# Mutations in a minibinder against a Nocardia MmcQ/YjbR family protein

The target was an MmcQ/YjbR family DNA-binding protein from Nocardia testacea, and the binder was a 94-residue miniprotein.

Target sequence: MTATGDDVRAYALALPATTEQFAWGMPTFRVDSRLFLTLPEDETSMAVRCPIVDRDELVQAEPGKFWIAGHEANNAWVRVRLAALDDLDEMRDIVLDSWRLAAPESLAAGVTRVS

Starting binder sequence: MYNGDERLNKKQRKELKKILLKQIKELKKRIKKGVKFVKKNPKNKKGQEKVFKELENTFLHIMSTVQTYLSDDEELAKKLEELYQGLKAIKAMQ

Folding the sequences together gives this model.
């Protein structure tokens, strides 16, 4: 079952202290004011935080799922093609990883990864 | 553990914000020149699109840096929204 923008939105908003705000023409998602997710344009993709080394490895290994937007080349973000993900659990893992990178450390320590 | 790469300390945030405010100020001037260009050259649609694309690309780079490091800064968010509205105005004039 392939993930949609609605699936992403529903999961993101269920995470602690997470809010949605429309900014610069697109939905943006923040944990305690820090941005960790956007759903640009037609919501067939999402942008999430990802350390640059890890991002580069993901794009090399799975270019059908991940890519780097040109204006983000020097920043720790990766673009994700939602329809290319294996299942909803993969989508949730990617969103949660980004949320953990943005969340206050005390809040992130209270959330464990669902295996 | 791995939460330091995307988080800047107080000094780094202050220095980056200073750089971004300069870039925003410069882009604001360029957007004003873009408005004048479109008004003075209504038949030059290729020129208008080229100007818009250059301004948009610059905006996207600034936005990406703010989104990465200073997404919680309300002053920068407000200034970015103002720049975005300026870009929309240029596109609407075309």
């Amino acid at each position: 079952m392939t993930a949609t923008g609605d699936d992403v939105r529903a999961y993101a908003l269920a995470l602690p202290a997470t809010t949605e705000q429309f900014a610069w023409g697109m939905p943006t998602f923040r944990v305690d004011s820090r941005l960790f997710l956007t759903l640009p344009e037609d919501e067939t993709s999402m942008a999430v935080r990802c350390p640059i080394v890890d991002r580069d490895e993901l794009v090399q290994a799975e270019p059908g799922k991940f890519w780097i937007a040109g204006h983000e080349a020097n920043n720790a973000w990766v673009r994700v093609r939602l329809a290319a993900l294996d299942d909803l659990d993969e989508m949730r893992d990617i969103v949660l990883d980004s949320w953990r990178l943005a969340a206050p450390e005390s809040l992130a320590a209270g959330v464990t990864r669902v295996s | 553990m791995y939460n330091g790469d995307e988080r800047l300390n107080k000094k780094q945030r202050k220095e980056l914000k200073k750089i971004l405010l300069k870039q925003i100020k410069e882009l604001k001037k360029r957007i004003k020149k873009g408005v004048k260009f479109v008004k003075k050259n209504p038949k030059n649609k290729k020129g208008q699109e080229k100007v818009f694309k250059e301004l948009e690309n610059t905006f996207l780079h600034i936005m990406s840096t703010v989104q990465t490091y200073l997404s919680d800064d309300e002053e920068l968010a407000k200034k970015l929204e103002e720049l975005y509205q300026g870009l929309k105005a240029i596109k609407a004039m075309q």

The site included the target's loop residues W24, G25, H71 and N75 and its strand residues R30, R34, L35, R49 and W77. The binder's second helix lay across this surface from L60 to T68, while L80 and Y84 in its third helix rested against target W24. Binder loop residues R7, S71 and D72 made further contacts. All structures and binding effects described here were computed, not measured in a laboratory.

## H61→Q, S64→A and T68→S

The first mutant combined H61→Q, S64→A and T68→S and was predicted to weaken binding. Q61 only grazed target H71, against which the histidine had packed. A64 stayed against H71 but, lacking a hydroxyl, lost the hydrogen bonds to that residue's backbone and to target N75. S68 hydrogen-bonded to target N75 and W77 but no longer packed against W77. Any of these losses could have contributed.

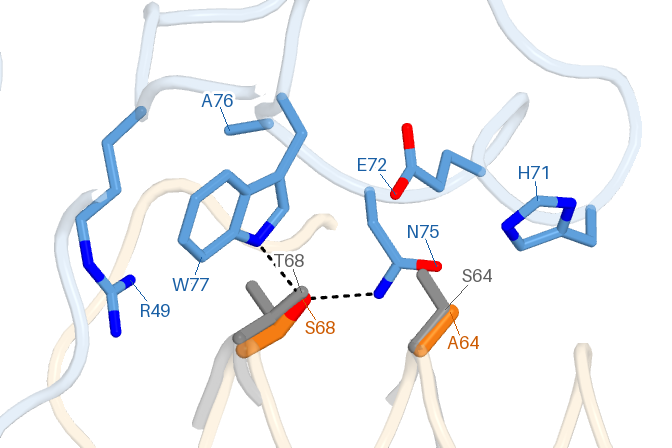
Binder mutations T68→S and S64→A near target R49, H71, N75 and W77, with old side chains in gray, new ones in orange and target residues in blue. Here and below, any dashes link polar atoms that lie close in one sampled model; a bond that most other predictions lack is treated as absent in the text.

## E81→A

With E81→A in the third helix, predicted affinity fell. Both glutamate and alanine made only marginal contact with target W24, so the contacts did not explain the decline. The starting design remained the best so far.

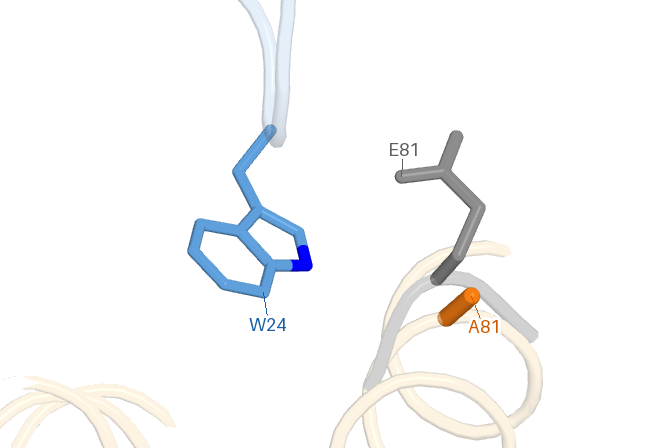
Binder mutation E81→A beside target W24.

## I62→L

I62→L, in the second helix, was predicted to strengthen binding. Neither residue touched the target consistently, suggesting an indirect effect. Leucine generally suits a helix better than the β-branched isoleucine and may have steadied the helix that carried much of the interface. L62 was carried forward.

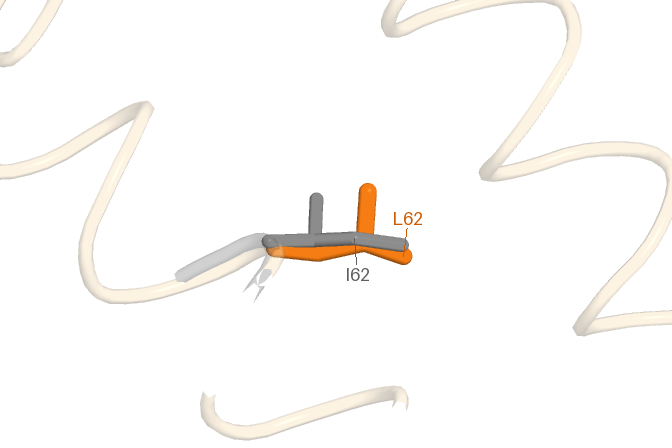
Binder mutation I62→L, with no target residue close enough to be drawn.

## F59→L and H61→N

Predicted affinity fell sharply when F59→L and H61→N were added to the best design so far. N61 still packed against target H71, but L59 lost the phenylalanine's faint contact with target W24, and binder Y84 lost its packing on target G25. F59 may have helped position the neighboring helix, although asparagine's low helix propensity was another possible cause.

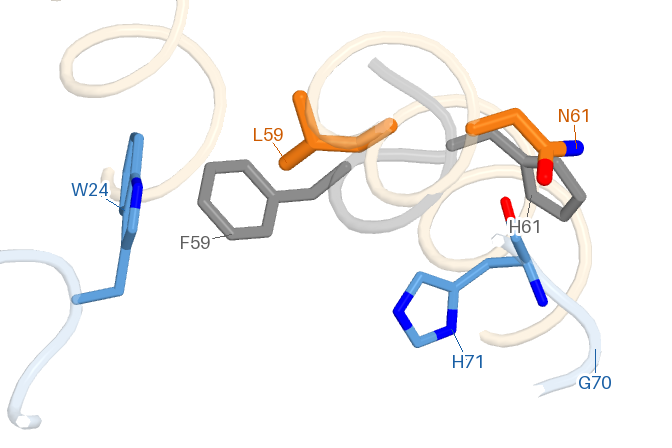
Binder mutations H61→N and F59→L near target W24, G70 and H71.

## R7→D and E81→D

Together, R7→D and E81→D were predicted to weaken binding. D7 replaced a like-charge encounter with target R34 with a salt bridge, but gave up the arginine's hydrogen bonds to the backbone of target L101 and A103. In the best design so far, E81 had come to pack against target W24 and hydrogen-bond to its backbone, whereas the shorter D81 scarcely reached it. The salt bridge apparently did not offset these losses.

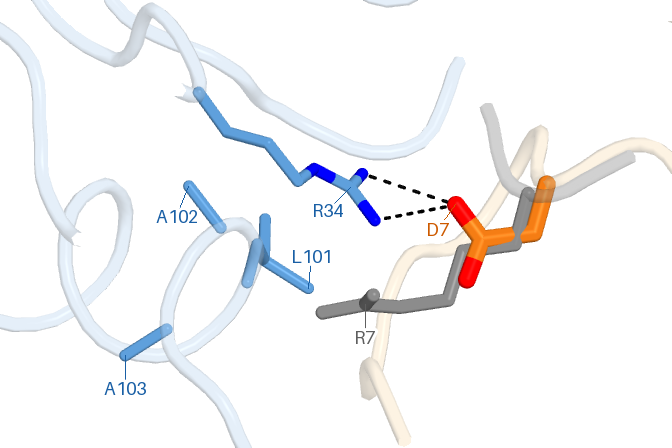
Binder mutation R7→D near target R34, L101, A102 and A103.

## T68→S

On its own, T68→S caused a large fall in predicted affinity. Serine kept the backbone hydrogen bond to target R49, the packing on target N75 and the hydrogen bond to target W77. Elsewhere, binder D5 gained contact with target P51, and binder E81 stopped packing against target W24. The local contacts did not account for the size of the effect, but threonine's methyl group may have helped seat the helix.

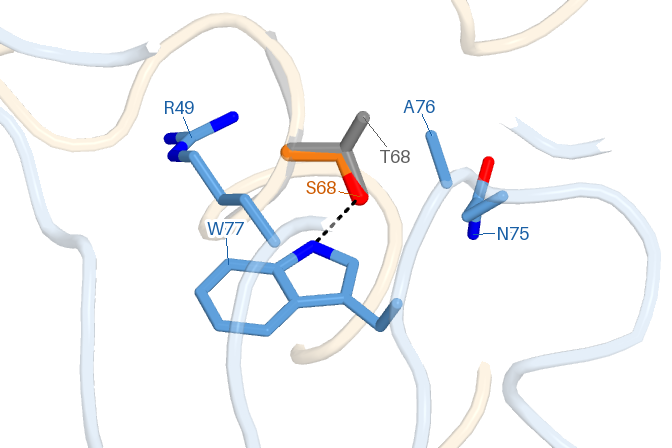
Binder mutation T68→S among target R49, N75, A76 and W77.

## T68→F and Y84→W

The mutant carrying T68→F and Y84→W was predicted to weaken binding greatly. Its placement on the target was too uncertain for new contacts to be assigned. Phenylalanine removed the hydroxyl that had bonded to target W77, and tryptophan enlarged the ring that had lain against target W24 and G25. Crowding at either position was plausible but unconfirmed.

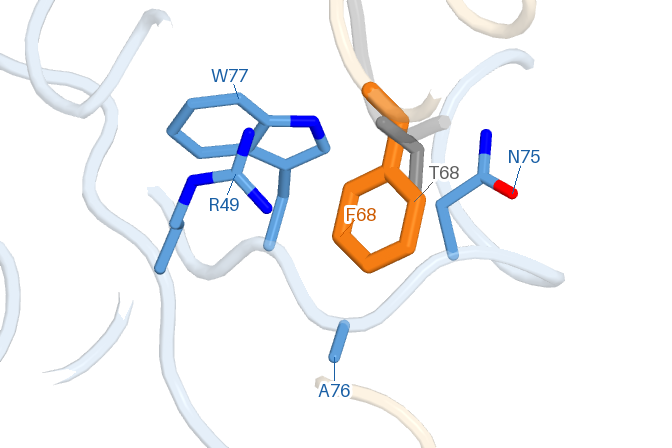
Binder mutation T68→F near target R49, N75, A76 and W77.

## M63→L, T65→I and L80→M

Predicted affinity rose with M63→L, T65→I and L80→M. Positions 63 and 80 packed against target W24 before and after, and position 65 remained at the fringe of target N75. With the contacts unchanged, one possible explanation was that exchanging leucine and methionine between the two helices gave a closer hydrophobic fit around the indole ring. This mutant could not separate the three mutations, and all were carried forward.

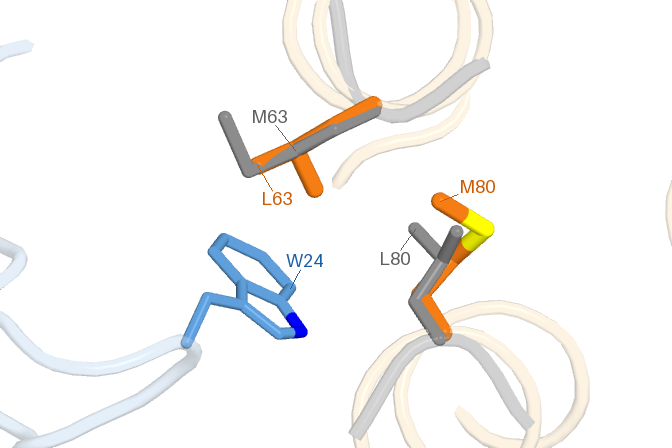
Binder mutations M63→L and L80→M around target W24.

## I65→S and Q67→M

I65→S with Q67→M was predicted to strengthen binding. M67 preserved the glutamine's packing on target W24 and L35 and its backbone hydrogen bond to target R49, and it also reached target W77. A flexible nonpolar side chain plausibly suited this hydrophobic patch better than an amide. S65, like the isoleucine, only brushed target N75. The new contact pointed to M67, though neither mutation was tested alone. This mutant became the best design so far.

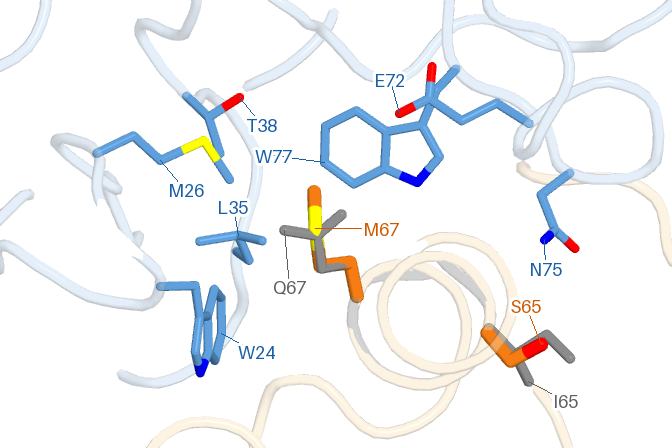
Binder mutations Q67→M and I65→S near target W24, L35, N75 and W77.

## F59→R, L60→F and Y84→Q

Combining F59→R, L60→F and Y84→Q made predicted affinity fall steeply. F60 packed against target H71 as leucine had, but R59 had no stable target contact, and Q84 only skimmed target W24 and G25, where the tyrosine ring had packed. Binder M80 and A77 also lost their contacts with W24, and binder M67 lost its contact with target W77. Binder S64 regained a hydrogen bond to the H71 backbone. Replacing two aromatic residues with polar ones may have loosened the packing around W24.

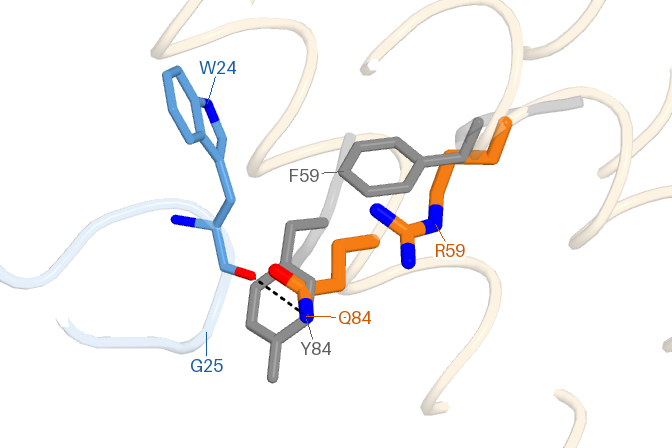
Binder mutations Y84→Q and F59→R near target W24 and G25.

## S64→R and E81→Q

S64→R and E81→Q were predicted to weaken binding substantially. R64 formed a salt bridge with target E72 and packed on target N75, but it approached the positively charged target R79 and lost serine's packing on target H71 and hydrogen bond to N75. Q81 kept the glutamate's contacts with target W24. Binder T68 gained packing on target W77, while binder A77 lost its backbone hydrogen bond to W24. The long, charged side chain at position 64 seemed the likelier cause.

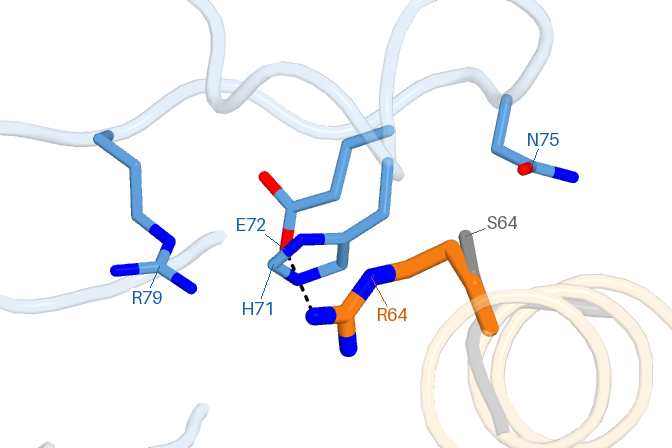
Binder mutation S64→R near target H71, E72, N75 and R79.

## N3→R and L60→A

Predicted affinity was essentially unchanged by N3→R and L60→A. R3, in the N-terminal loop, lost the asparagine's slight contact with target I52. A60 still packed against target H71, suggesting that this contact did not need leucine's bulk. Neither mutation was retained.

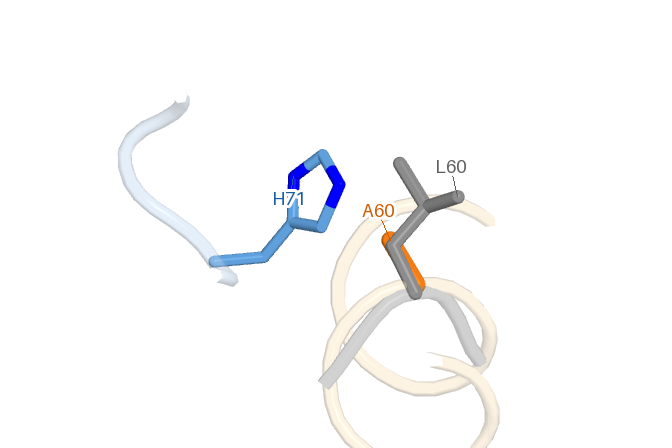
Binder mutation L60→A beside target H71.

## T68→Y

T68→Y was predicted to weaken binding severely. Tyrosine kept the backbone hydrogen bond to target R49 and packed against target R49, N75, A76 and W77, but the hydrogen bond to W77 disappeared. Binder S64 and M67 gained contacts with target E72 and M26, respectively, hinting that the helix had shifted. Since serine had also fared poorly with that hydrogen bond intact, the position appeared to need threonine's shape as well as its hydroxyl.

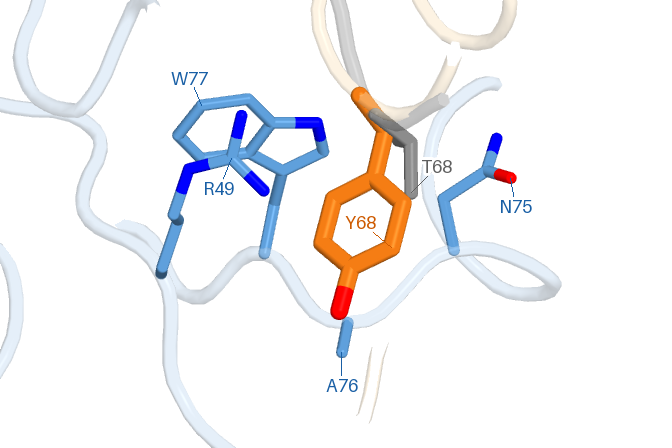
Binder mutation T68→Y among target R49, N75, A76 and W77.

## H61→Y and A77→N

The pair H61→Y and A77→N left predicted affinity about the same. Y61 packed against target H71 much as histidine had. N77, in the third helix, kept the backbone hydrogen bond to target W24 and added packing against it, while binder S64 bonded to the H71 backbone. These additions brought no net benefit, and the best design so far stayed in place.

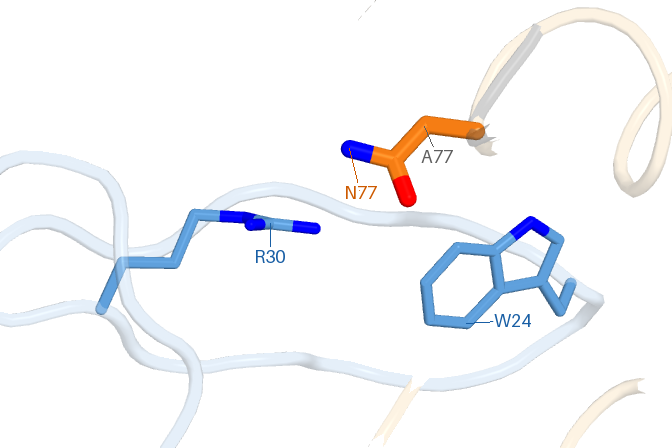
Binder mutation A77→N near target W24 and R30.

## M67→F

After M67→F, predicted affinity fell by a large margin. Phenylalanine kept all of methionine's contacts and extended them to target M26 and T38, and binder S64 again bonded to the backbone of target H71. The result suggested that the rigid ring crowded a hydrophobic patch to which methionine could adapt, so that touching more of the target did not mean fitting it better.

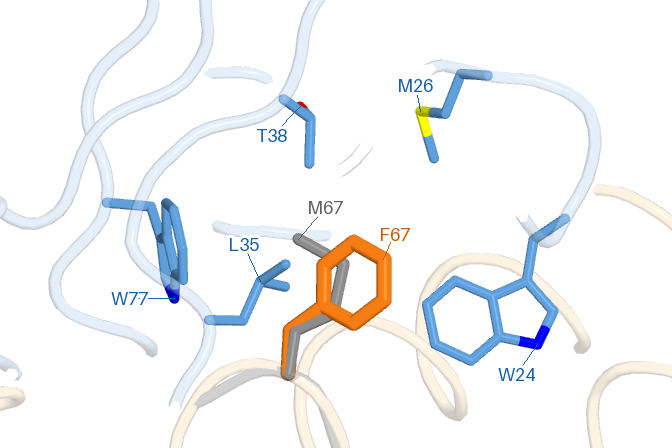
Binder mutation M67→F among target W24, M26, L35, T38 and W77.

## L63→M

The reversion L63→M was predicted to weaken binding. Both residues packed against target W24, and the hydrogen bond gained between binder S64 and the backbone of target H71 did not compensate. This single mutation isolated a preference for leucine, supporting a role for M63→L in the earlier gain. Its more compact, less flexible side chain may have fitted the indole better.

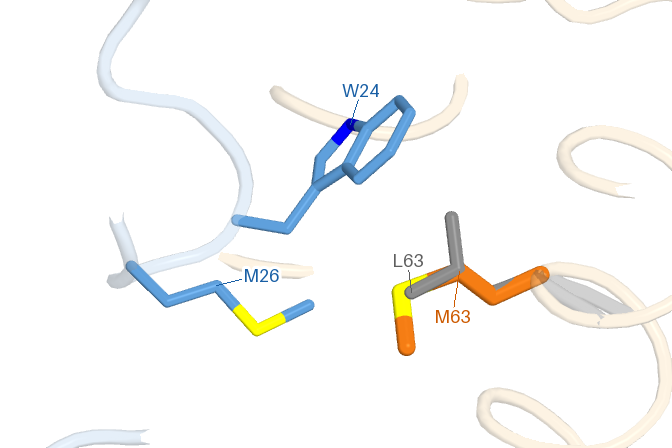
Binder mutation L63→M near target W24 and M26.

## M1→V and E81→S

Predicted affinity fell with M1→V and E81→S. Neither residue at position 1 had a lasting target contact. S81 hydrogen-bonded to target W24, but the glutamate's packing and its bond to the W24 backbone were gone. Binder A77 also lost its backbone hydrogen bond to W24, while binder S64 gained one to the backbone of target H71. The shortened side chain at position 81 was the more likely cause.

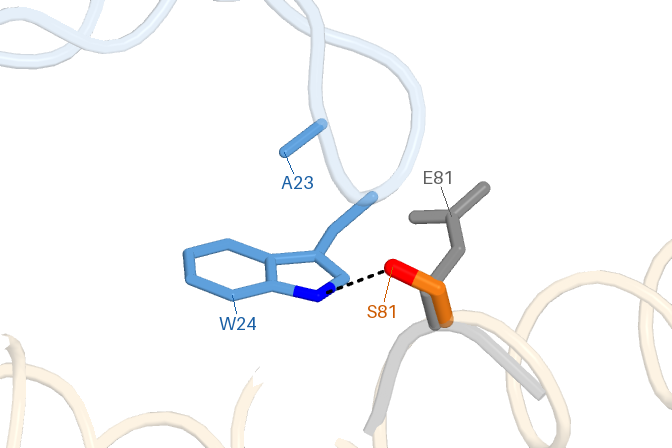
Binder mutation E81→S near target A23 and W24.

## The final design

The best design overall was the mutant obtained with I65→S and Q67→M. It differed from the start by I62→L, M63→L, T65→S, Q67→M and L80→M. Its predicted affinity was much higher, and its interface was modelled with confidence.

Final binder sequence: MYNGDERLNKKQRKELKKILLKQIKELKKRIKKGVKFVKKNPKNKKGQEKVFKELENTFLHLLSSVMTYLSDDEELAKKMEELYQGLKAIKAMQ

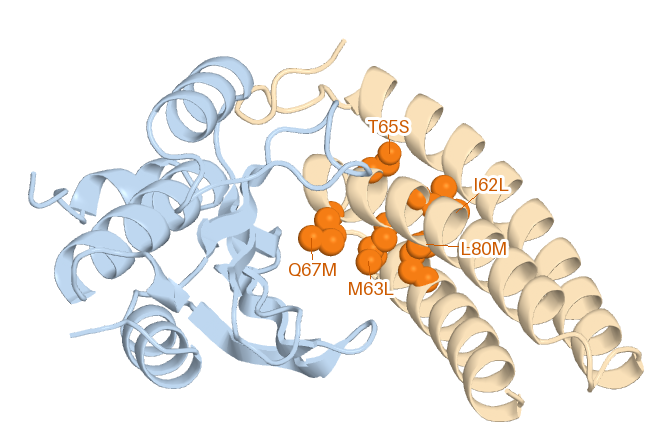
The whole final complex, with the target in pale blue, the binder in pale orange and side chains that differ from the start as orange spheres.

## What the predictions favored at this site

The predictions favored enclosing target W24 with binder L63, M67, M80, E81 and Y84. Leucine was preferred to methionine at 63, and flexible methionine to phenylalanine at 67, where it also reached target L35 and W77. Every mutant with a shorter side chain at 81 lost predicted affinity. Keeping F59 and Y84 also appeared favorable, although neither was changed alone. Away from the interface, leucine was preferred to isoleucine at 62.

Near target H71, N75 and W77, the predictions favored small hydroxyl-bearing residues: threonine at 68 and, less certainly, serine at 64. Binder positions 60 and 61 looked more tolerant, accepting alanine and tyrosine, respectively, in paired mutants. Binder R7, S71 and D72 retained the loop contacts, with R7 bonding to the backbone of target L101 and A103.

The changes to avoid were aromatic rings at 67 or 68, serine at 68, and probably a long, charged residue at 64. New salt bridges to target R34 or E72 came only in mutants predicted to bind more weakly. Overall, the predictions favored a close fit to the target's surface over added bulk or charge pairing.